Side-chain changes in a nanobody modelled against a Deinococcus DUF309 protein

The target, a DUF309 domain-containing protein from Deinococcus, is modelled with this sequence: MQERLKKGILLFNARQYWEAHEAWEELWMQATGDDRKALSVLILFAAAMHKRWVHGSLTHRNFHKAQRHLNEIPCLFEGINLCSLKETVWQALSDPEVTPEIPLD

The starting nanobody, numbered sequentially rather than by an antibody scheme, is: EVQLLESGGGLVQPGGSLRLSCAASGRTVSSLYMAWFRQAPGKERELVSEIDVGGSTSYADSVKGRFTISRDNSKNTLYLQMNSLKPEDTAVYYCNADPDDSLGFDDYWGQGTLVTVSS

The site is mostly helical. It includes the target's aromatic and aliphatic Tyr17, Trp18, His21, Trp28, Ile43 and Leu44, its basic Lys51, Arg61 and Lys65, and a loop from Gly56 to Thr59. All structures and binding outcomes here are predicted, and none is measured. Each mutant is built from and compared with the best design so far, called the reference.

The first mutant combines Gly54Asp in CDR2, where glycine has no steady contact, with Ser102Asp in CDR3, where serine hydrogen-bonds to target Lys65. All told, it is predicted to bind more weakly. No reliable pose emerges, so the contacts cannot implicate either change.

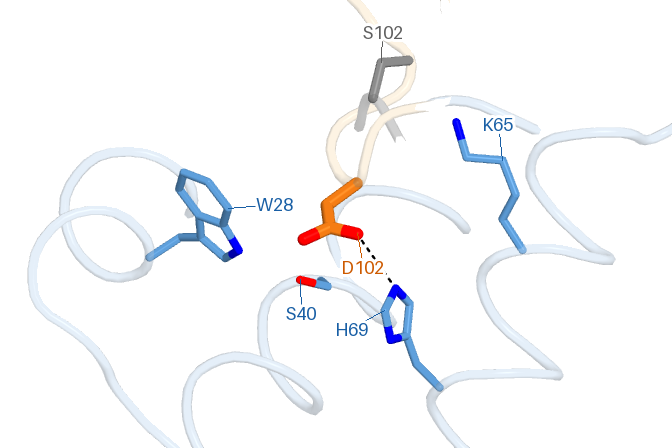
Ser102Asp with target Trp28, Ser40, Lys65 and His69; in close-ups the old side chain is gray, the new one orange and the target's residues blue. Only one of the repeated predictions is pictured each time, with dashes for its possible hydrogen bonds; a bond that most other predictions lack is treated as absent in the text.

Tyr33Asn replaces a CDR1 ring lying against target Arg61 and Lys65. When it is introduced, predicted binding improves, and this mutant becomes the reference. Asn33 still meets Arg61, and the backbone of binder Gly104 gains a hydrogen bond to target Lys51, perhaps because CDR3 settles differently beside the smaller residue.

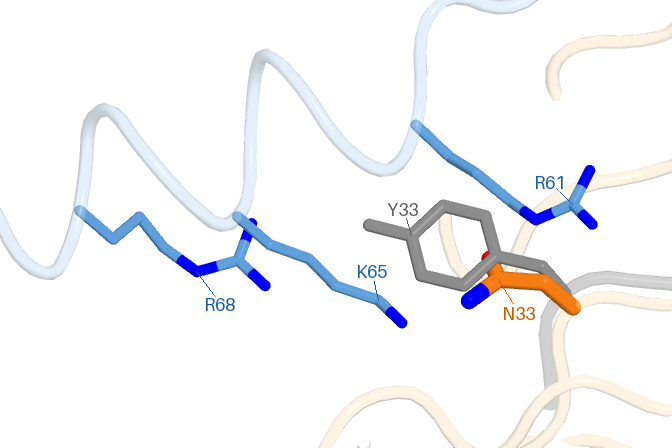
Tyr33Asn with target Arg61, Lys65 and Arg68.

Asp98Glu and Leu103Tyr both alter CDR3, where Asp98 forms salt bridges with target Arg61 and Lys65, and Leu103 rests on target Trp28, Ser40 and Ile43. The pair greatly underperforms the reference in the prediction. Glu98 bridges Lys51 and Arg61, and Tyr103 hydrogen-bonds to Trp28 and Ser40, but binder Ser102 loses a bond to Lys65. The bulkier ring may displace the loop.

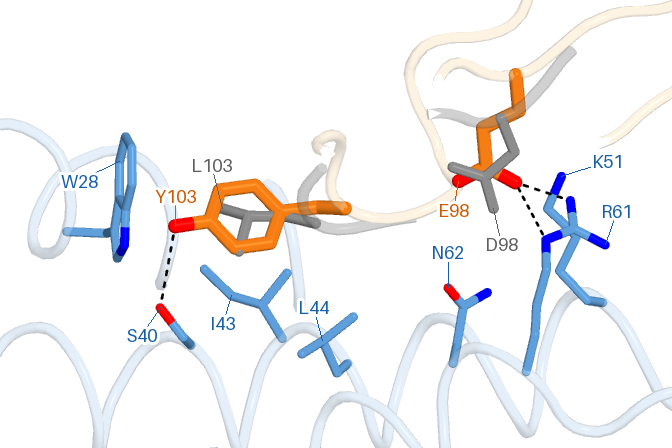
Leu103Tyr and Asp98Glu with target Trp28, Ser40, Ile43, Leu44, Lys51, Arg61 and Asn62.

Phe105Leu removes a CDR3 ring nestled among target Trp18, His21, Ile43, Ala46, Ala47 and His50. This mutant is expected to bind far more weakly. Leucine misses Ile43 and Ala46, the pose shifts, and the binder's framework Phe37 leaves target His55. Leucine probably underfills the pocket.

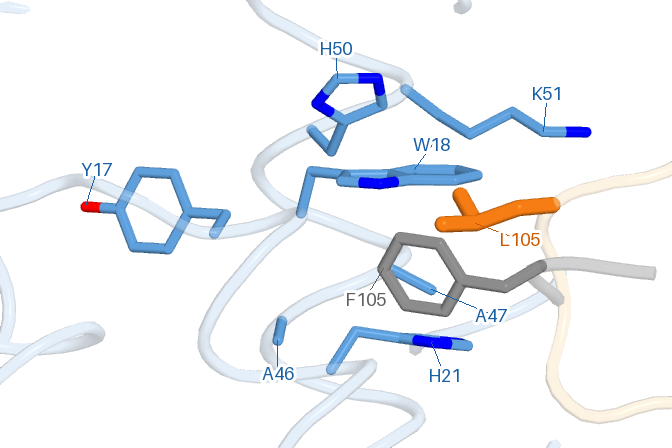
Phe105Leu with target Tyr17, Trp18, His21, Ala46, Ala47, His50 and Lys51.

Ser58Asn, at a CDR2 position grazing target Leu58 and Thr59, is combined with Asp98Glu, at the acid paired with target Arg61 and Lys65. Computed binding improves, and both changes enter the reference. Asn58 remains peripheral, while Glu98 reaches Lys51 as well as Arg61 and Lys65. Its extra methylene is a plausible cause, though not isolated, and suspicion for the earlier loss now falls on Tyr103.

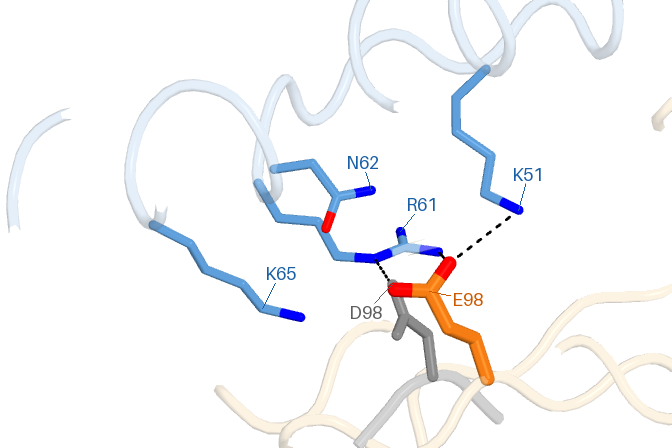
Asp98Glu with target Lys51, Arg61, Asn62 and Lys65.

Leu103Tyr and Phe105Leu together alter the residues that cover the target's Trp28 patch and fill its Trp18 pocket. The mutant falls far below the reference in predicted binding and yields no dependable pose. Moving the aromatic ring along the loop apparently does not compensate for its removal.

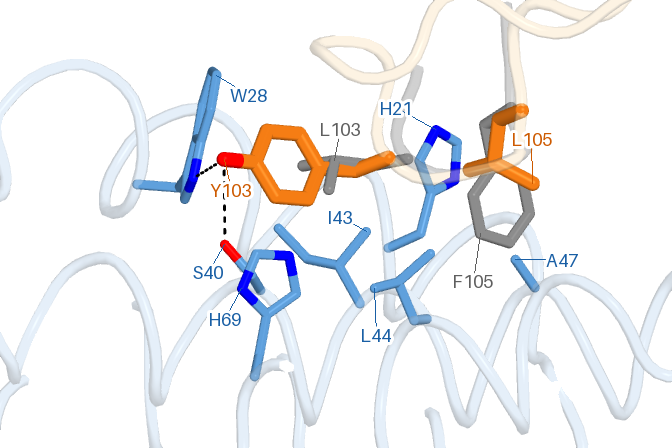
Phe105Leu and Leu103Tyr with target His21, Trp28, Ser40, Ile43, Leu44, Ala47 and His69.

Asp100Tyr changes a CDR3 residue whose backbone hydrogen-bonds to target Lys65. The modelled binding is much weaker. That bond survives, although binder Glu50 loses one to the backbone of target Leu58. The contacts explain little, but removing negative charge near a basic surface may matter.

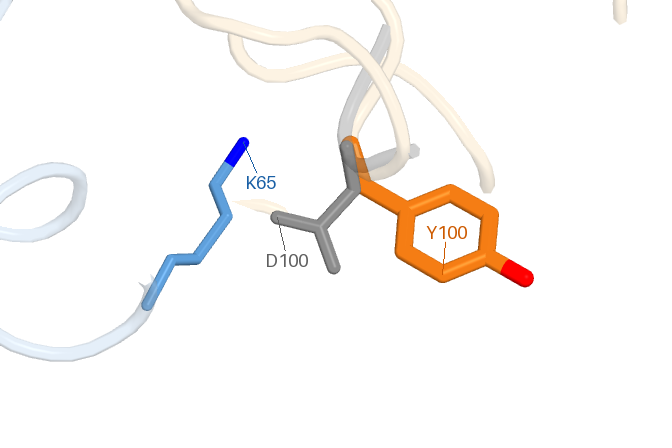
Asp100Tyr with target Lys65.

Gly54Asp is next made alone, at a position with no steady contact. Predicted binding is essentially unchanged, and the reference stays. Asp54 also stays clear of the target, though binder Asp52 gains a hydrogen bond to target Thr59. This points to Ser102Asp as the likelier liability in the first mutant.

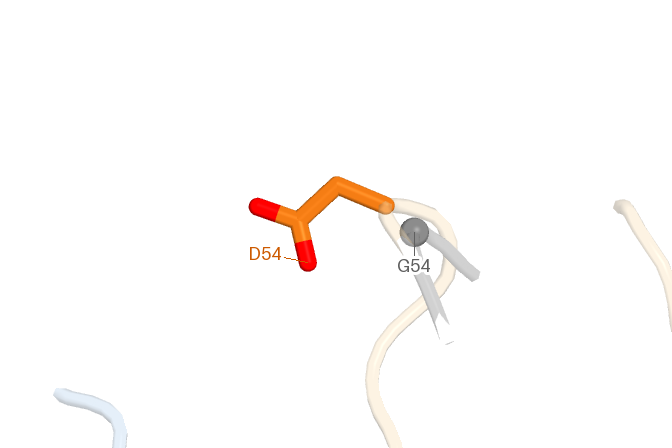
Gly54Asp, with no target residue close enough to be drawn.

Asn33Lys alters a contact with target Arg61, and Phe105Trp enlarges the ring in the target's Trp18 pocket. By prediction, the pair is far inferior to the reference. Trp105 retains most pocket contacts and hydrogen-bonds to the Ile43 backbone, but binder Glu98 loses its salt bridge to Arg61. Lysine beside that arginine, an oversized ring, or both could be responsible.

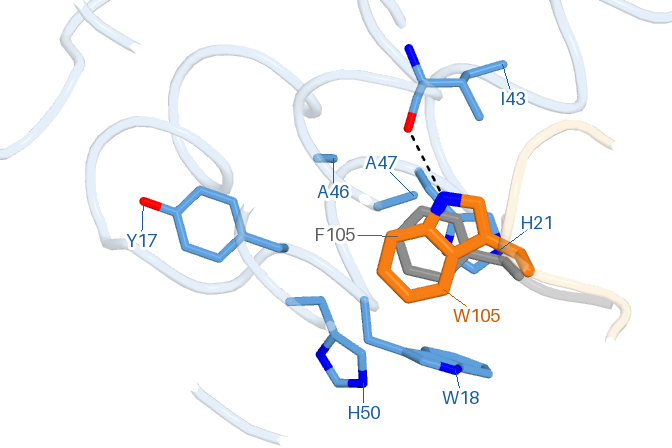
Phe105Trp with target Tyr17, Trp18, His21, Ile43, Ala46, Ala47 and His50.

Pro99Asp replaces a CDR3 proline that only brushes target Lys65. Overall, the mutant is predicted to bind much more weakly. Asp99 gains no salt bridge, and binder Glu50 loosens from target Ser57 and Leu58. Proline's rigidity may be needed to shape CDR3.

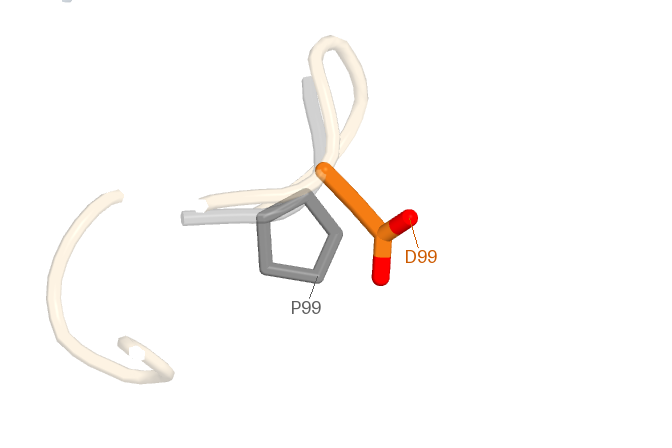
Pro99Asp, with no target residue close enough to be drawn.

Gly104Ala adds a methyl group where the CDR3 backbone hydrogen-bonds to target Lys51. With this change, predicted binding drops sharply, and the complex cannot be modelled with confidence. There may be no room for a side chain, or the loop may need backbone angles that favor glycine.

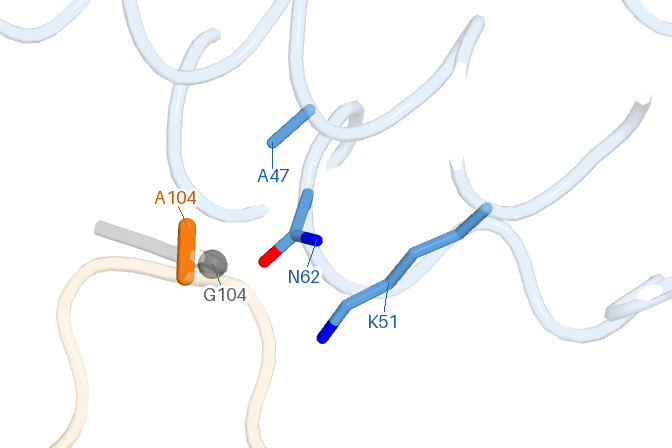
Gly104Ala with target Ala47, Lys51 and Asn62.

Asn33Gly removes a side chain touching target Arg61. The accompanying Glu50Asp shortens a CDR2 acid that hydrogen-bonds to target Ser57 and the Leu58 backbone, lies against Thr59 and pairs with Arg61. The mutant trails the reference by a wide predicted margin. Gly33 scarcely reaches Arg61, and Asp50 retains only Thr59. Aspartate seems too short, although either change may contribute.

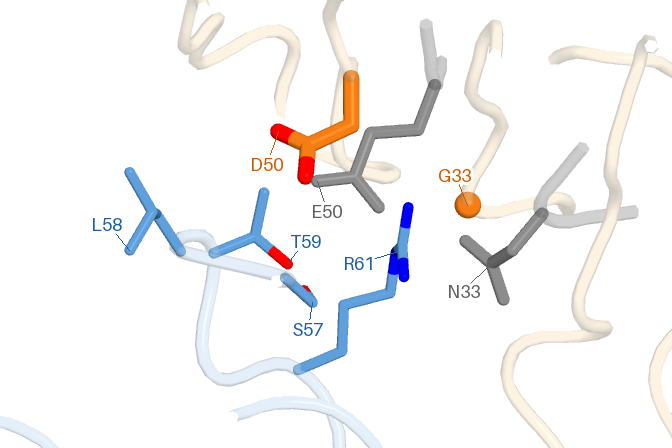
Glu50Asp and Asn33Gly with target Ser57, Leu58, Thr59 and Arg61.

Asp107Gly removes a CDR3 salt bridge to target Lys51. Binding is expected to be far weaker. Gly107 has no steady contact, and binder Glu98 also loses target Lys65, suggesting that the aspartate both matches the target's charge and steadies the loop.

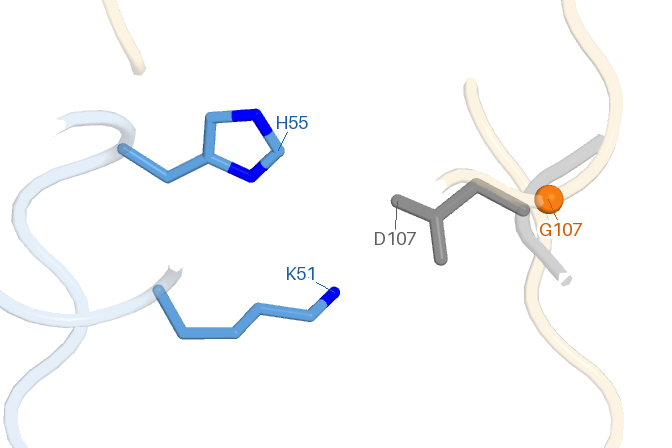
Asp107Gly with target Lys51 and His55.

Asn33Tyr restores the original ring next to target Arg61, together with Val53Thr at a CDR2 position lacking steady contact. Predicted binding improves, and the mutant becomes the reference. Tyr33 lies against target Thr59 and Arg61, binder Glu98 gains a hydrogen bond to target Asn62, and Thr53 stays off the target. Since removing tyrosine helped earlier, its value may depend on neighbors such as Glu98, or the gain may come indirectly from Thr53.

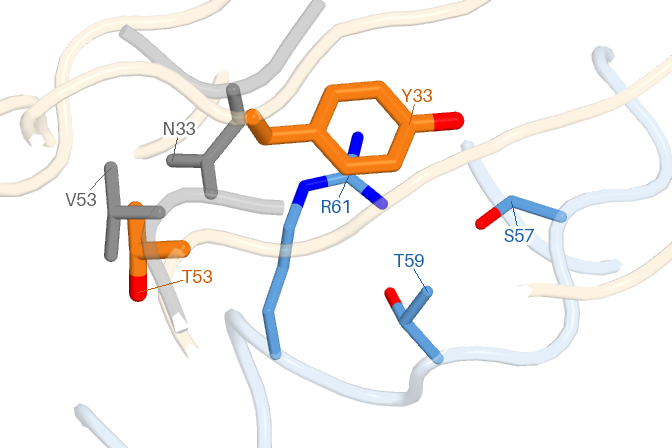
Asn33Tyr and Val53Thr with target Ser57, Thr59 and Arg61.

Asp52Asn neutralizes a CDR2 residue skimming target Thr59, while Ser102Glu alters one whose backbone bonds to target Lys65. The pair is computed to perform far worse than the reference. Asn52 has no steady contact, Glu102 turns to target Trp28 and Arg36, and binder Glu50 loses target Ser57. An acid at 102 may pull the loop out of place, though neither acid has been tested alone.

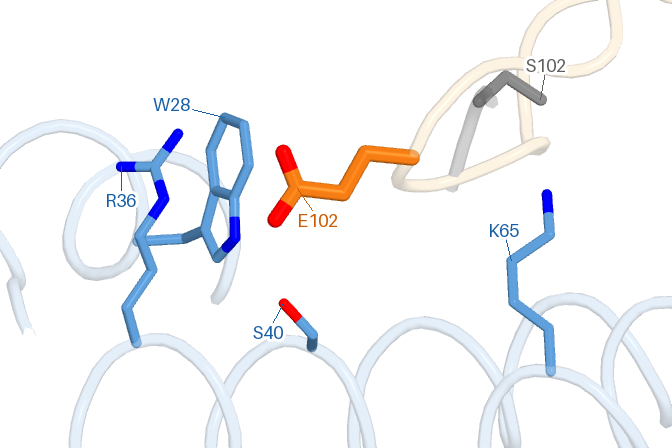
Ser102Glu with target Trp28, Arg36, Ser40 and Lys65.

Glu50Arg reverses the charge of the residue holding the target's loop at Ser57, Leu58 and Thr59. The mutant is predicted to bind far more weakly, with no credible pose. Arginine cannot accept hydrogen bonds as a carboxylate does, and it probably repels target Arg61.

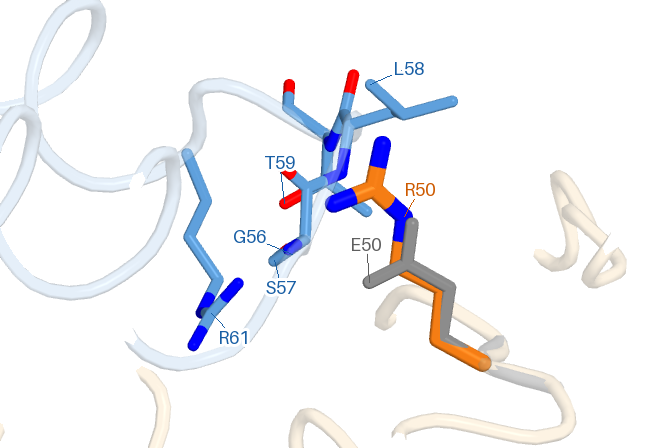
Glu50Arg laid onto the reference pose, with target Gly56, Ser57, Leu58, Thr59 and Arg61.

Tyr33Asp puts an acid in place of the ring against target Thr59 and Arg61. Modelled binding is greatly weakened. Asp33 gains a salt bridge to target Lys65 but leaves Thr59, and binder Glu98 loses target Asn62. Small size alone is an unlikely explanation, given the earlier result with asparagine, so the added charge may disturb Glu98.

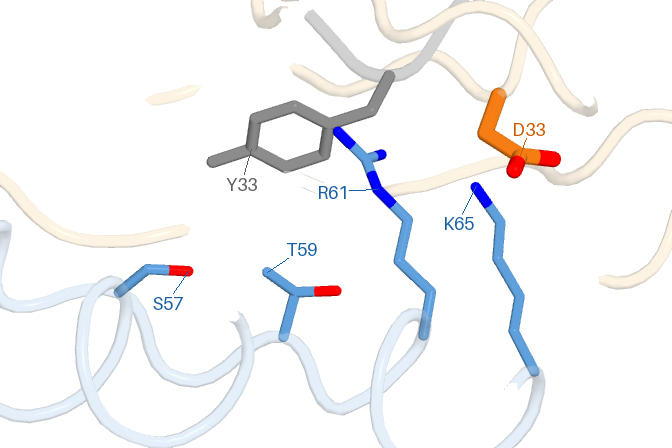
Tyr33Asp with target Ser57, Thr59, Arg61 and Lys65.

Asp100Asn neutralizes a residue now only grazing target Lys65, and Leu103Phe enlarges the one on target Trp28, Ser40, Ile43 and Leu44. This mutant stands far below the reference in predicted binding. Asn100 has no steady contact, and Phe103 keeps leucine's partners, but binder Phe105 loses Ile43. Ring crowding and lost charge both fit earlier results and cannot be separated here.

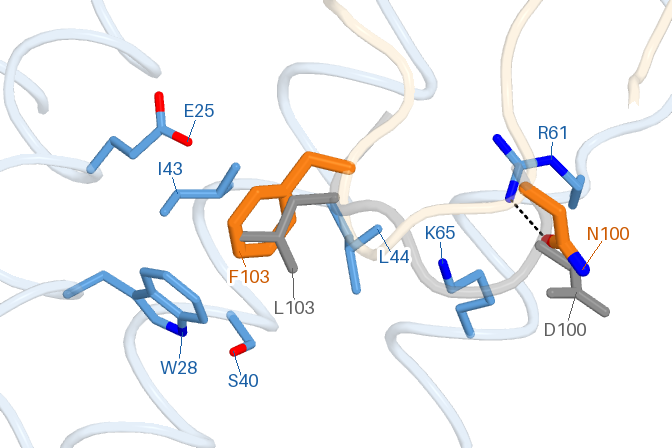
Leu103Phe and Asp100Asn with target Glu25, Trp28, Ser40, Ile43, Leu44, Arg61 and Lys65.

The best design overall carries Val53Thr, Ser58Asn and Asp98Glu, with Tyr33 restored. It has a confidently modelled interface and is predicted to bind far better than the start. Its sequence is: EVQLLESGGGLVQPGGSLRLSCAASGRTVSSLYMAWFRQAPGKERELVSEIDTGGSTNYADSVKGRFTISRDNSKNTLYLQMNSLKPEDTAVYYCNAEPDDSLGFDDYWGQGTLVTVSS

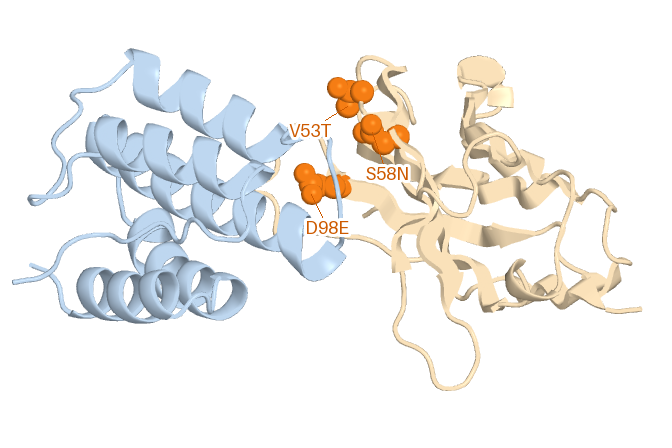
The final complex, with the target pale blue, the binder pale orange and side chains that differ from the start as orange spheres.

Against this target, the predictions favor a closely fitted hydrophobic CDR3 flanked by well-placed acids. Binder Phe105 fills the pocket around target Trp18 and His21, Leu103 covers the Trp28 patch, and Gly104 between them bonds to Lys51. Binder Glu98 spans target Lys51, Arg61 and Lys65, Asp107 also pairs with Lys51, and Glu50 holds the Ser57 loop. Pro99, Asp100 and Ser102 seem worth keeping despite their modest contacts. Position 33 suits a neutral side chain against target Arg61, tyrosine or asparagine according to context, while framework Phe37 rests on target His55.

The predictions disfavor a side chain at 104, a smaller residue at 105, arginine at 50 and loss of the acid at 107. On evidence from paired changes, they also disfavor aromatic rings at 103, tryptophan at 105, a shorter acid at 50 and acids at 102. Although the site is basic, extra negative charge is no general remedy, since aspartate weakens predicted binding at 33 and 99 and makes no appreciable difference at 54.